# An antibody Fv against a TIGR03086 family protein

Our starting design was an antibody Fv that sat across the strands and neighboring loops of a TIGR03086 family protein from an Actinomycetes bacterium.

The target: MTVPDVVDDYRRATDAFGRRVALITGEQWGGSTPCTEWSVRDLVAHVLYEQLWIPPLVNGYTIFDVGDRLDGDQLGGDALGAWRRAQADVVKTIAIDGSLERIVNLSSGARSAADYLAEVTVDTLIHTWDLARAIGDDERLDDRLVRETLVAKCAEDEADFRLGGDDQSTLLSLFGRTP

The starting Fv: VH: DVQLQESGPSLVKPSQTLSLTCSVTGDSITSDLWSWIRKFPGNRLEYMGFVSSSGSTHYNPSLKSRISITRDTSKNQYYLDLNSVTTEDTATYYCANLSKFYWGQGTLVTVSA VL: DIVLTQSPATLSVTPGNSVSLSCRASQSVGKQLHWYQQKSHESPRLLIKYASTLESGIPSRFSGSGSGTDFTLSINSVETEDFGMYFCQQGFNLPVTFGGGTKLEIK

This is the structural model for those sequences.
């Protein structure tokens, strides 16, 4: 097992989520998701919002500096376009030499930009399954990302989560889903 | 009320490993970044490294492979190991959280034959 | 590494007068610059965070300004309790770095 490339992992996770966003039909936007408080539109808006925060935080702005500028409807009438622009902005930001060695300050605490990107990548991976289930698409996630995330989670918790199930079902259960 | 307290030997011989413990009360080391800082004679401060909420670490390149920072979340403690010390490692060592701005009281470690 | 250069190295002042301490970064740190006071045999005490935000419990005679590469700590009407060492610290890039310090002493 090689050390994960956080930039490549981010691209793969966000590409997979974007492919599902492209498949959402008009009536599906109001449908329910495995996140019981969220419609499909709410889910996509949440995941988009998480991406939009990456460039300002990696560039040294605080949560206070950004304020409420990212609040409100960021999806608009072209959700896939909004998603692709957000992904492109993140990729431009993290391509700058030294950007992953920056300190990012979240309300939950400080972390390196590399760790922050990895956290968003995992969140995006899990929500890709939520979206796929909600719209009736293929629920299979990227096998490499699933395994890398599960291995990292096992190492963090000092536990073996491989008991009797497949890797994807195990990972989803760790995040409170019933696959 | 958060408190950070350093403990460990005050005297270490050259070539040995300097080992320190930071005990944290009033906050959990399972969130945020938990750092080691040292202050040399002459008032120069140097960041040494941290351990994160996930258990990942960052080390100052100036210390290269000599440094190791670990933690025990059940004891709410984190640790510094600095290998192959010389007299130039004589300093006051602090544990600190630089995002919430917590500092321990510091412990002087002298490296002497 | 981002180098923080503090000037002057020593600043002598008569209590009641006002002073400014400088910290310059070798590259931009945005507003991720913090100021500490350290007296003999004590841990660093945070005064100003994020360039200009006064820490709770710190007297209002302390203030900070600047962004990017040039930062200033100002003390209006210095009191005898203010003498000691002052350090800046950047929290923008790893490794975290500190300035060399300014000693504030009685004239």
């Amino acid at each position: 097992m090689t050390v994960p490339d956080v930039v490549d992992d981010y691209r793969r996770a966000t590409d997979a989520f974007g492919r599902r966003v492209a498949l959402i039909t008009g009536e599906q936007w109001g449908g329910s998701t495995p996140c019981t408080e969220w419609s499909v539109r709410d889910l996509v808006a949440h995941v988009l919002y998480e991406q939009l925060w990456i460039p300002p935080l990696v560039n040294g702005y605080t949560i206070f500096d950004v304020g409420d500028r990212l609040d409100g409807d960021q999806l608009g009438g072209d959700a896939l376009g909004a998603w692709r622009r957000a992904q492109a902005d993140v990729v431009k930001t993290i391509a700058i030499d030294g950007s992953l060695e920056r300190i990012v300050n979240l309300s939950s605490g400080a972390r390196s930009a590399a760790d922050y990107l990895a956290e968003v990548t995992v969140d995006t991976l899990i929500h890709t399954w939520d979206l796929a289930r909600a719209i009736g698409d293929d629920e299979r996630l990227d096998d490499r990302l699933v395994r890398e995330t599960l291995v990292a989670k096992c190492a963090e918790d000092e536990a073996d989560f491989r008991l009797g199930g497949d890797d994807q079902s195990t990972l989803l259960s760790l995040f409170g889903r019933t696959p | 009320d958060v408190q950070l307290q350093e403990s460990g030997p005050s005297l270490v011989k050259p070539s040995q490993t300097l080992s320190l413990t930071c005990s944290v009360t009033g906050d959990s080391i399972t969130s945020d970044l938990w750092s080691w800082i040292r202050k040399f004679p002459g008032n120069r401060l140097e960041y040494m490294g941290f351990v994160s909420s996930s258990g990942s670490t960052h080390y100052n390149p100036s210390l290269k492979s000599r440094i190791s920072i670990t933690r025990d979340t059940s004891k709410n403690q984190y640790y510094l190991d600095l290998n192959s010390v010389t007299t130039e490692d004589t300093a006051t060592y602090y544990c600190a959280n630089l995002s919430k701005f917590y500092w321990g009281q510091g412990t002087l470690v002298t490296v002497s034959a | 590494d981002i180098v923080l250069t503090q000037s002057p190295a020593t600043l002598s002042v008569t209590p009641g007068n006002s002073v400014s301490l400088s910290c310059r970064a070798s590259q931009s740190v945005g507003k991720q610059l913090h100021w500490y006071q350290q007296k003999s045999h004590e841990s660093p005490r945070l005064l100003i965070k994020y360039a200009s935000t006064l820490e709770s419990g710190i007297p209002s005679r302390f203030s900070g300004s600047g962004s990017g590469t040039d930062f200033t700590l100002s003390i209006n009407s210095v009191e005898t309790e203010d003498f000691g060492m002052y350090f800046c610290q950047q929290g923008f890039n790893l490794p975290v770095t500190f300035g060399g310090g300014t000693k504030l002493e009685i004239k």

Numbering runs sequentially along each chain. Every structure and binding effect here came from computation rather than measurement.

Light-chain Phe92 and Leu94 made backbone hydrogen bonds with target Ile103 and Glu101, while light-chain Gln32 and Tyr50 met the target's Gly60–Thr62 loop. Heavy-chain Asp32 and Leu33 covered target Gly109 to Arg111, and heavy-chain Ser54 and Ser56 reached target Glu156 and Asp115.

## 1. Light-chain N93S

We begin in CDR-L3, where Asn93 only grazed target Gly98, Glu101 and Arg102. Under N93S, the interface was predicted to become stronger, giving us a new working design. Serine still brushed Glu101 and Arg102, so the contacts did not explain the gain.

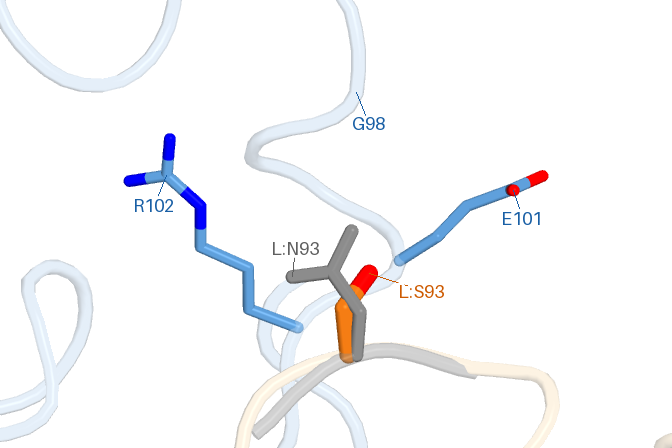
Light-chain N93S near target Gly98, Glu101 and Arg102, with the old side chain gray, the new one orange and the target's residues blue. These views use one predicted model apiece and draw its polar contacts as dashes; some don't hold up in repeat predictions, and the text doesn't count them.

## 2. Heavy-chain S31Q, light-chain Q32H

Ser31 skimmed target Ser108, and Gln32 lay against target Gly60, hydrogen-bonding to its backbone. This variant's affinity was estimated to be lower than the working design's. The Fv sat differently, with Gln31 against target Asp71, and His32 touching Thr62 and bonding to Asp65. Losing the Gly60 bond may have contributed.

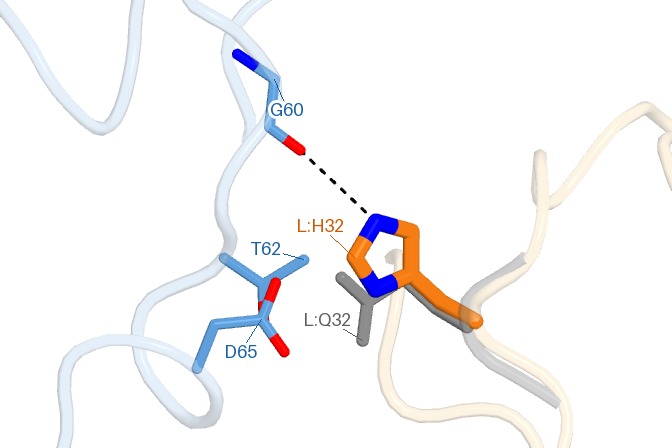
Light-chain Q32H with target Gly60, Thr62 and Asp65, the old binder laid onto the new pose.

## 3. Light-chain Q32H and G91F

Gln32 held target Gly60, while Gly91 scarcely reached target Ile103. The pair was predicted to make a stronger binder and was carried forward.

His32 kept the Gly60 bond, and Phe91 settled against Ile103 and Ala110, plausibly covering nonpolar surface that glycine left open. Elsewhere, light-chain Tyr50 stopped resting on target Thr62. Heavy-chain Thr73 hydrogen-bonded to target Glu158, though heavy-chain Asp72 brought a like charge close to it.

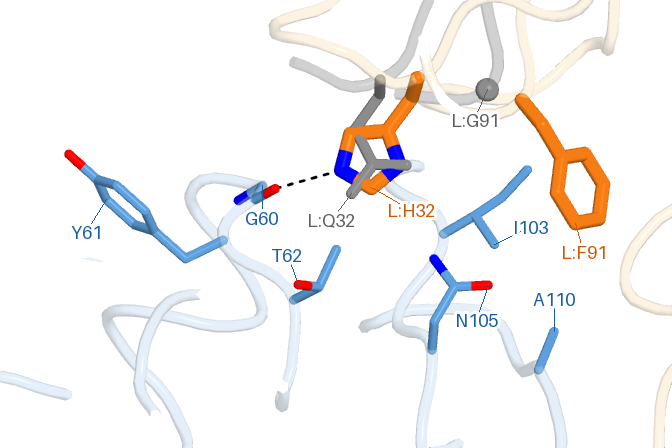
Light-chain Q32H and G91F among target Gly60, Thr62, Ile103 and Ala110.

## 4. Heavy-chain S31T, L33M and S54T

Ser31 brushed target Ser108, Leu33 rested on Ala110 and Arg111, and Ser54 met Glu156. With these substitutions the modelled interface grew stronger, and all three joined the working design. Each new residue kept the same partners. A subtly better fit is possible, but we cannot credit any one change.

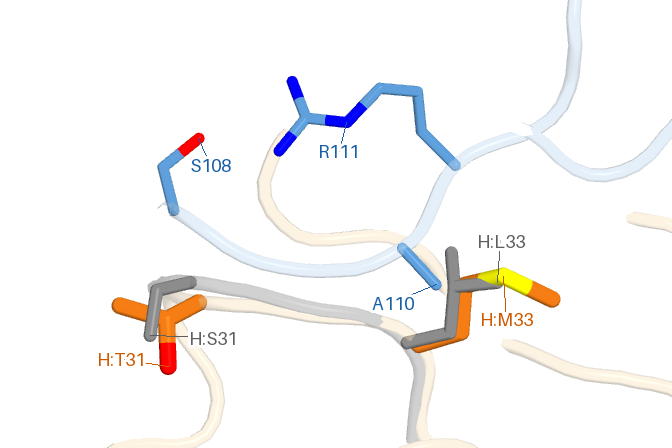
Heavy-chain L33M and S31T beside target Ser108, Ala110 and Arg111.

## 5. Heavy-chain M33W, light-chain Y50K

Met33 lay on target Ala110 and Arg111, while Tyr50 now just grazed target Asn105. Estimated affinity fell far below the working design's.

Trp33 added contacts with Ile103 and Ser112 and a hydrogen bond to the Ala110 backbone, but heavy-chain Asp32 no longer rested on target Gly109. Lys50 merely brushed Thr62. The bulky indole may have displaced its neighbor, though the lysine could also be responsible.

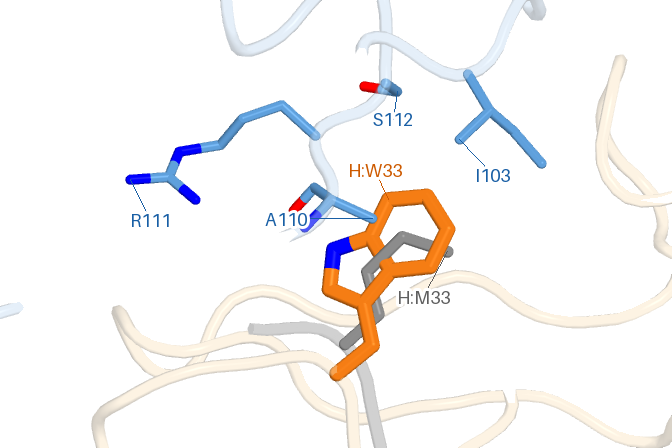
Heavy-chain M33W with target Ile103, Ala110, Arg111 and Ser112.

## 6. Heavy-chain T31S, light-chain L94F

Thr31 skimmed target Ser108, and Leu94 nestled against target Glu101 and Ile103. This variant was computed to be a much weaker binder.

Ser31 still skimmed Ser108. Phe94 kept its backbone bond to Glu101 but leaned on Ile103 and Ser112, and heavy-chain Met33 came away from target Arg111. Perhaps the ring was too large here, although it was not tested alone.

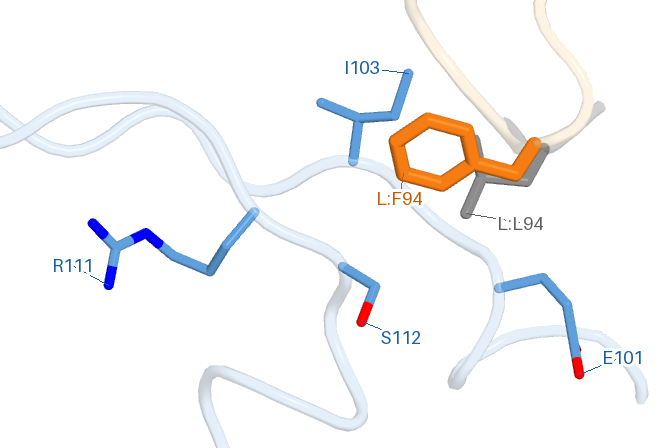
Light-chain L94F with target Glu101, Ile103, Arg111 and Ser112.

## 7. Heavy-chain S56Y

In CDR-H2, Ser56 hydrogen-bonded to target Asp115. Under S56Y, the interface was expected to become far weaker. Tyrosine lay against Asp115 without making that bond. The carboxylate probably favored a short hydroxyl partner over an aromatic ring.

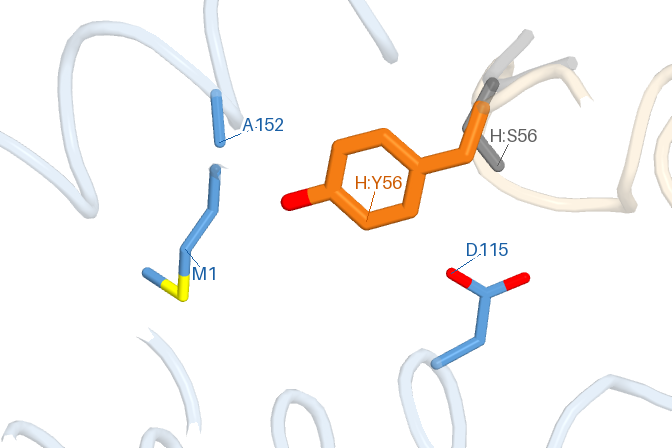
Heavy-chain S56Y near target Met1, Asp115 and Ala152.

## 8. Light-chain F91M, F92M and L94V

Phe91 covered target Ile103 and Ala110, Phe92 rested on Arg102, and Leu94 touched Glu101 and Ile103. The variant's estimated affinity was much lower than the working design's.

Both backbone bonds survived, and Val94 kept leucine's partners. However, Met91 lost Ala110, and Met92 moved from Arg102 to Gly60. This suggests that the backbone bonds needed support from the rings.

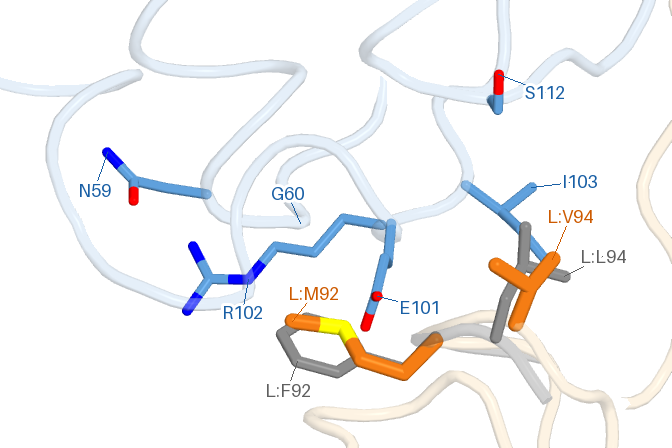
Light-chain F92M and L94V with target Gly60, Glu101, Arg102 and Ile103.

## 9. Heavy-chain S99R, light-chain F91L

Ser99, in CDR-H3, lightly touched target Ala110, which Phe91 covered along with Ile103. Together the substitutions gave a far weaker predicted binder. No reliable placement emerged, so we can only speculate that a long, charged arginine or the missing ring disturbed this nonpolar patch.

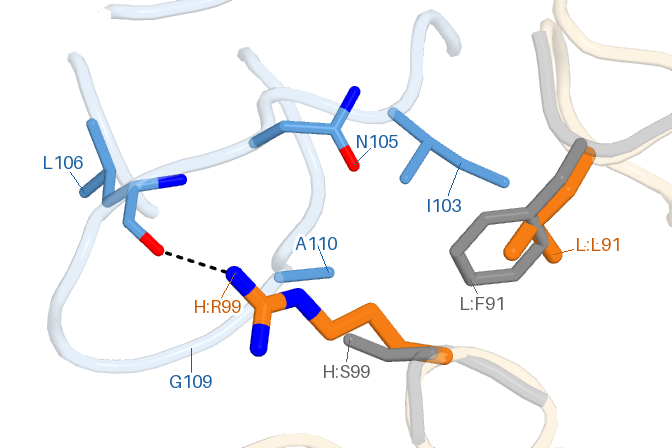
Heavy-chain S99R and light-chain F91L with target Ile103, Asn105 and Ala110.

## 10. Light-chain F91I and V96Y

Phe91 lay on target Ile103 and Ala110, while Val96 only grazed Ile103. The modelled interface became much weaker with this pair. The arrangement was too uncertain to read contacts from, but a ring at 96 evidently did not replace the one at 91.

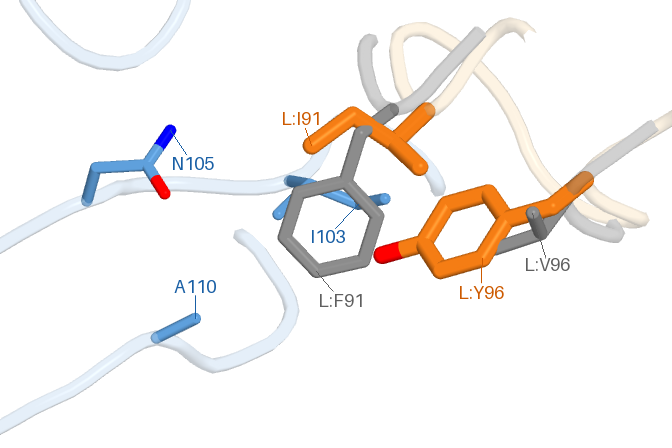
Light-chain F91I and V96Y laid onto the earlier design's pose, with target Ile103, Asn105 and Ala110.

## 11. Light-chain F92I and S93R

Phe92 rested on target Arg102 and bonded to the Ile103 backbone, while Ser93 skimmed Glu101 through Ile103. Affinity was estimated to be far lower than the working design's. The complex could not be placed with confidence. Losing the ring, or putting another positive charge near Arg102, might account for the drop.

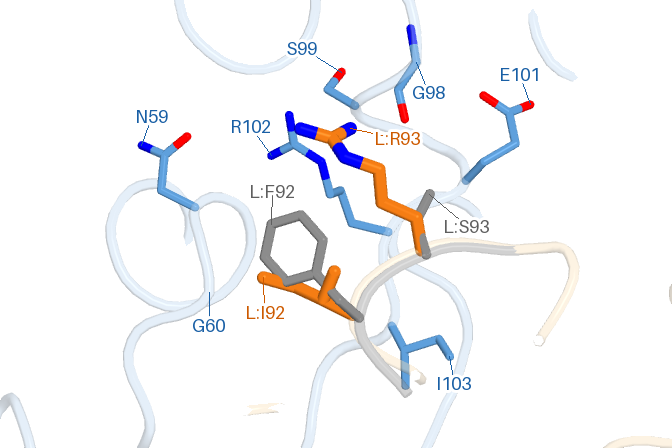
Light-chain F92I and S93R laid onto the earlier design's pose, with target Glu101, Arg102 and Ile103.

## 12. Light-chain K31Y

In CDR-L1, Lys31 made glancing contact with target Asp65. K31Y was predicted to bind about as well as the working design, which stayed unchanged. Tyrosine found no lasting partner, suggesting that this peripheral position contributed little.

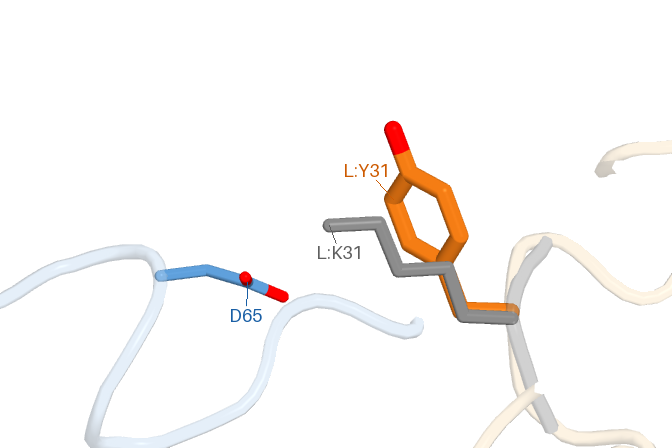
Light-chain K31Y near target Asp65.

## 13. Light-chain F92R and L94P

These residues supplied the backbone bonds to target Ile103 and Glu101, with Phe92 also resting on Arg102. Under this pair, the interface was computed to become far weaker. No dependable pose emerged. Proline lacks a backbone NH and arginine could repel Arg102, so either may have disrupted the pairing.

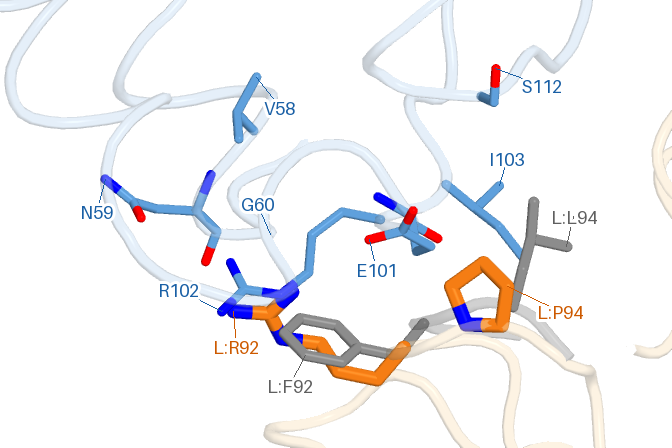
Light-chain F92R and L94P laid onto the earlier design's pose, with target Glu101, Arg102 and Ile103.

## 14. Light-chain F91I

Phe91 spanned target Ile103 and Ala110. With F91I alone, estimated affinity was much lower than the working design's. Isoleucine hardly reached Ile103 and lost Ala110, although heavy-chain Met33 now touched Ile103. Being hydrophobic was apparently insufficient without the ring's reach and flat shape.

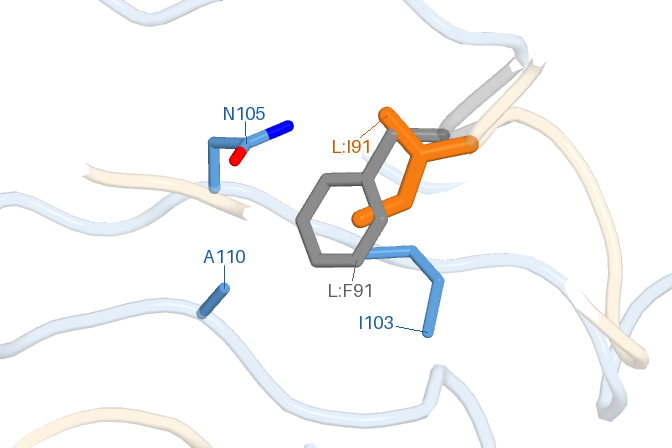
Light-chain F91I with target Ile103, Asn105 and Ala110.

## 15. Light-chain H32N

His32 hydrogen-bonded to the backbone of target Gly60. H32N was modelled as a roughly equally effective binder, and histidine stayed. Asparagine made the same bond, and light-chain Tyr50 returned to target Thr62. That shared bond probably mattered more than the imidazole ring.

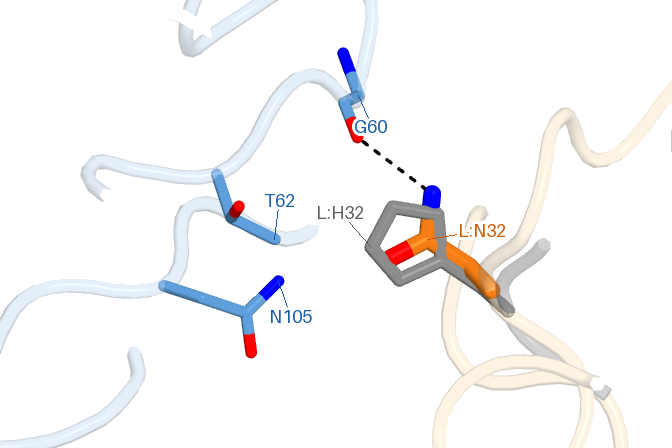
Light-chain H32N with target Gly60, Thr62 and Asn105.

## What this target wants

The best design came from round 4 and was predicted to bind far better than the start, with a confidently modelled interface. It carried heavy-chain S31T, L33M and S54T, and light-chain Q32H, G91F and N93S.

The final Fv: VH: DVQLQESGPSLVKPSQTLSLTCSVTGDSITTDMWSWIRKFPGNRLEYMGFVSSTGSTHYNPSLKSRISITRDTSKNQYYLDLNSVTTEDTATYYCANLSKFYWGQGTLVTVSA VL: DIVLTQSPATLSVTPGNSVSLSCRASQSVGKHLHWYQQKSHESPRLLIKYASTLESGIPSRFSGSGSGTDFTLSINSVETEDFGMYFCQQFFSLPVTFGGGTKLEIK

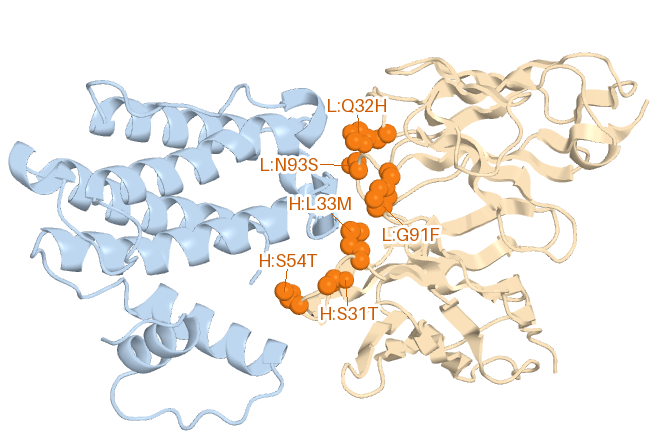
The final complex, with the target pale blue, the binder pale orange and side chains differing from the start as orange spheres.

In the light chain, the predictions favored Phe91 over target Ile103 and Ala110. They also favored keeping Phe92 against Arg102 and Leu94 against Glu101 and Ile103, with both backbone bonds intact and a small serine between them. Position 32 suited a hydrogen-bond donor for Gly60, either histidine or asparagine.

In the heavy chain, they favored a small hydroxyl at 56 for target Asp115. The best design also placed Asp32 against Gly109 and Ala110, a flexible Met33 over Ala110 and Arg111, and Thr54 against Glu156.

The clearest things to avoid, by these predictions, were trading light-chain Phe91 for an aliphatic residue and putting tyrosine at heavy-chain 56. Larger rings at heavy-chain 33 or light-chain 94, and arginine or proline in CDR-L3, also looked unfavorable, though each was tried only alongside another substitution.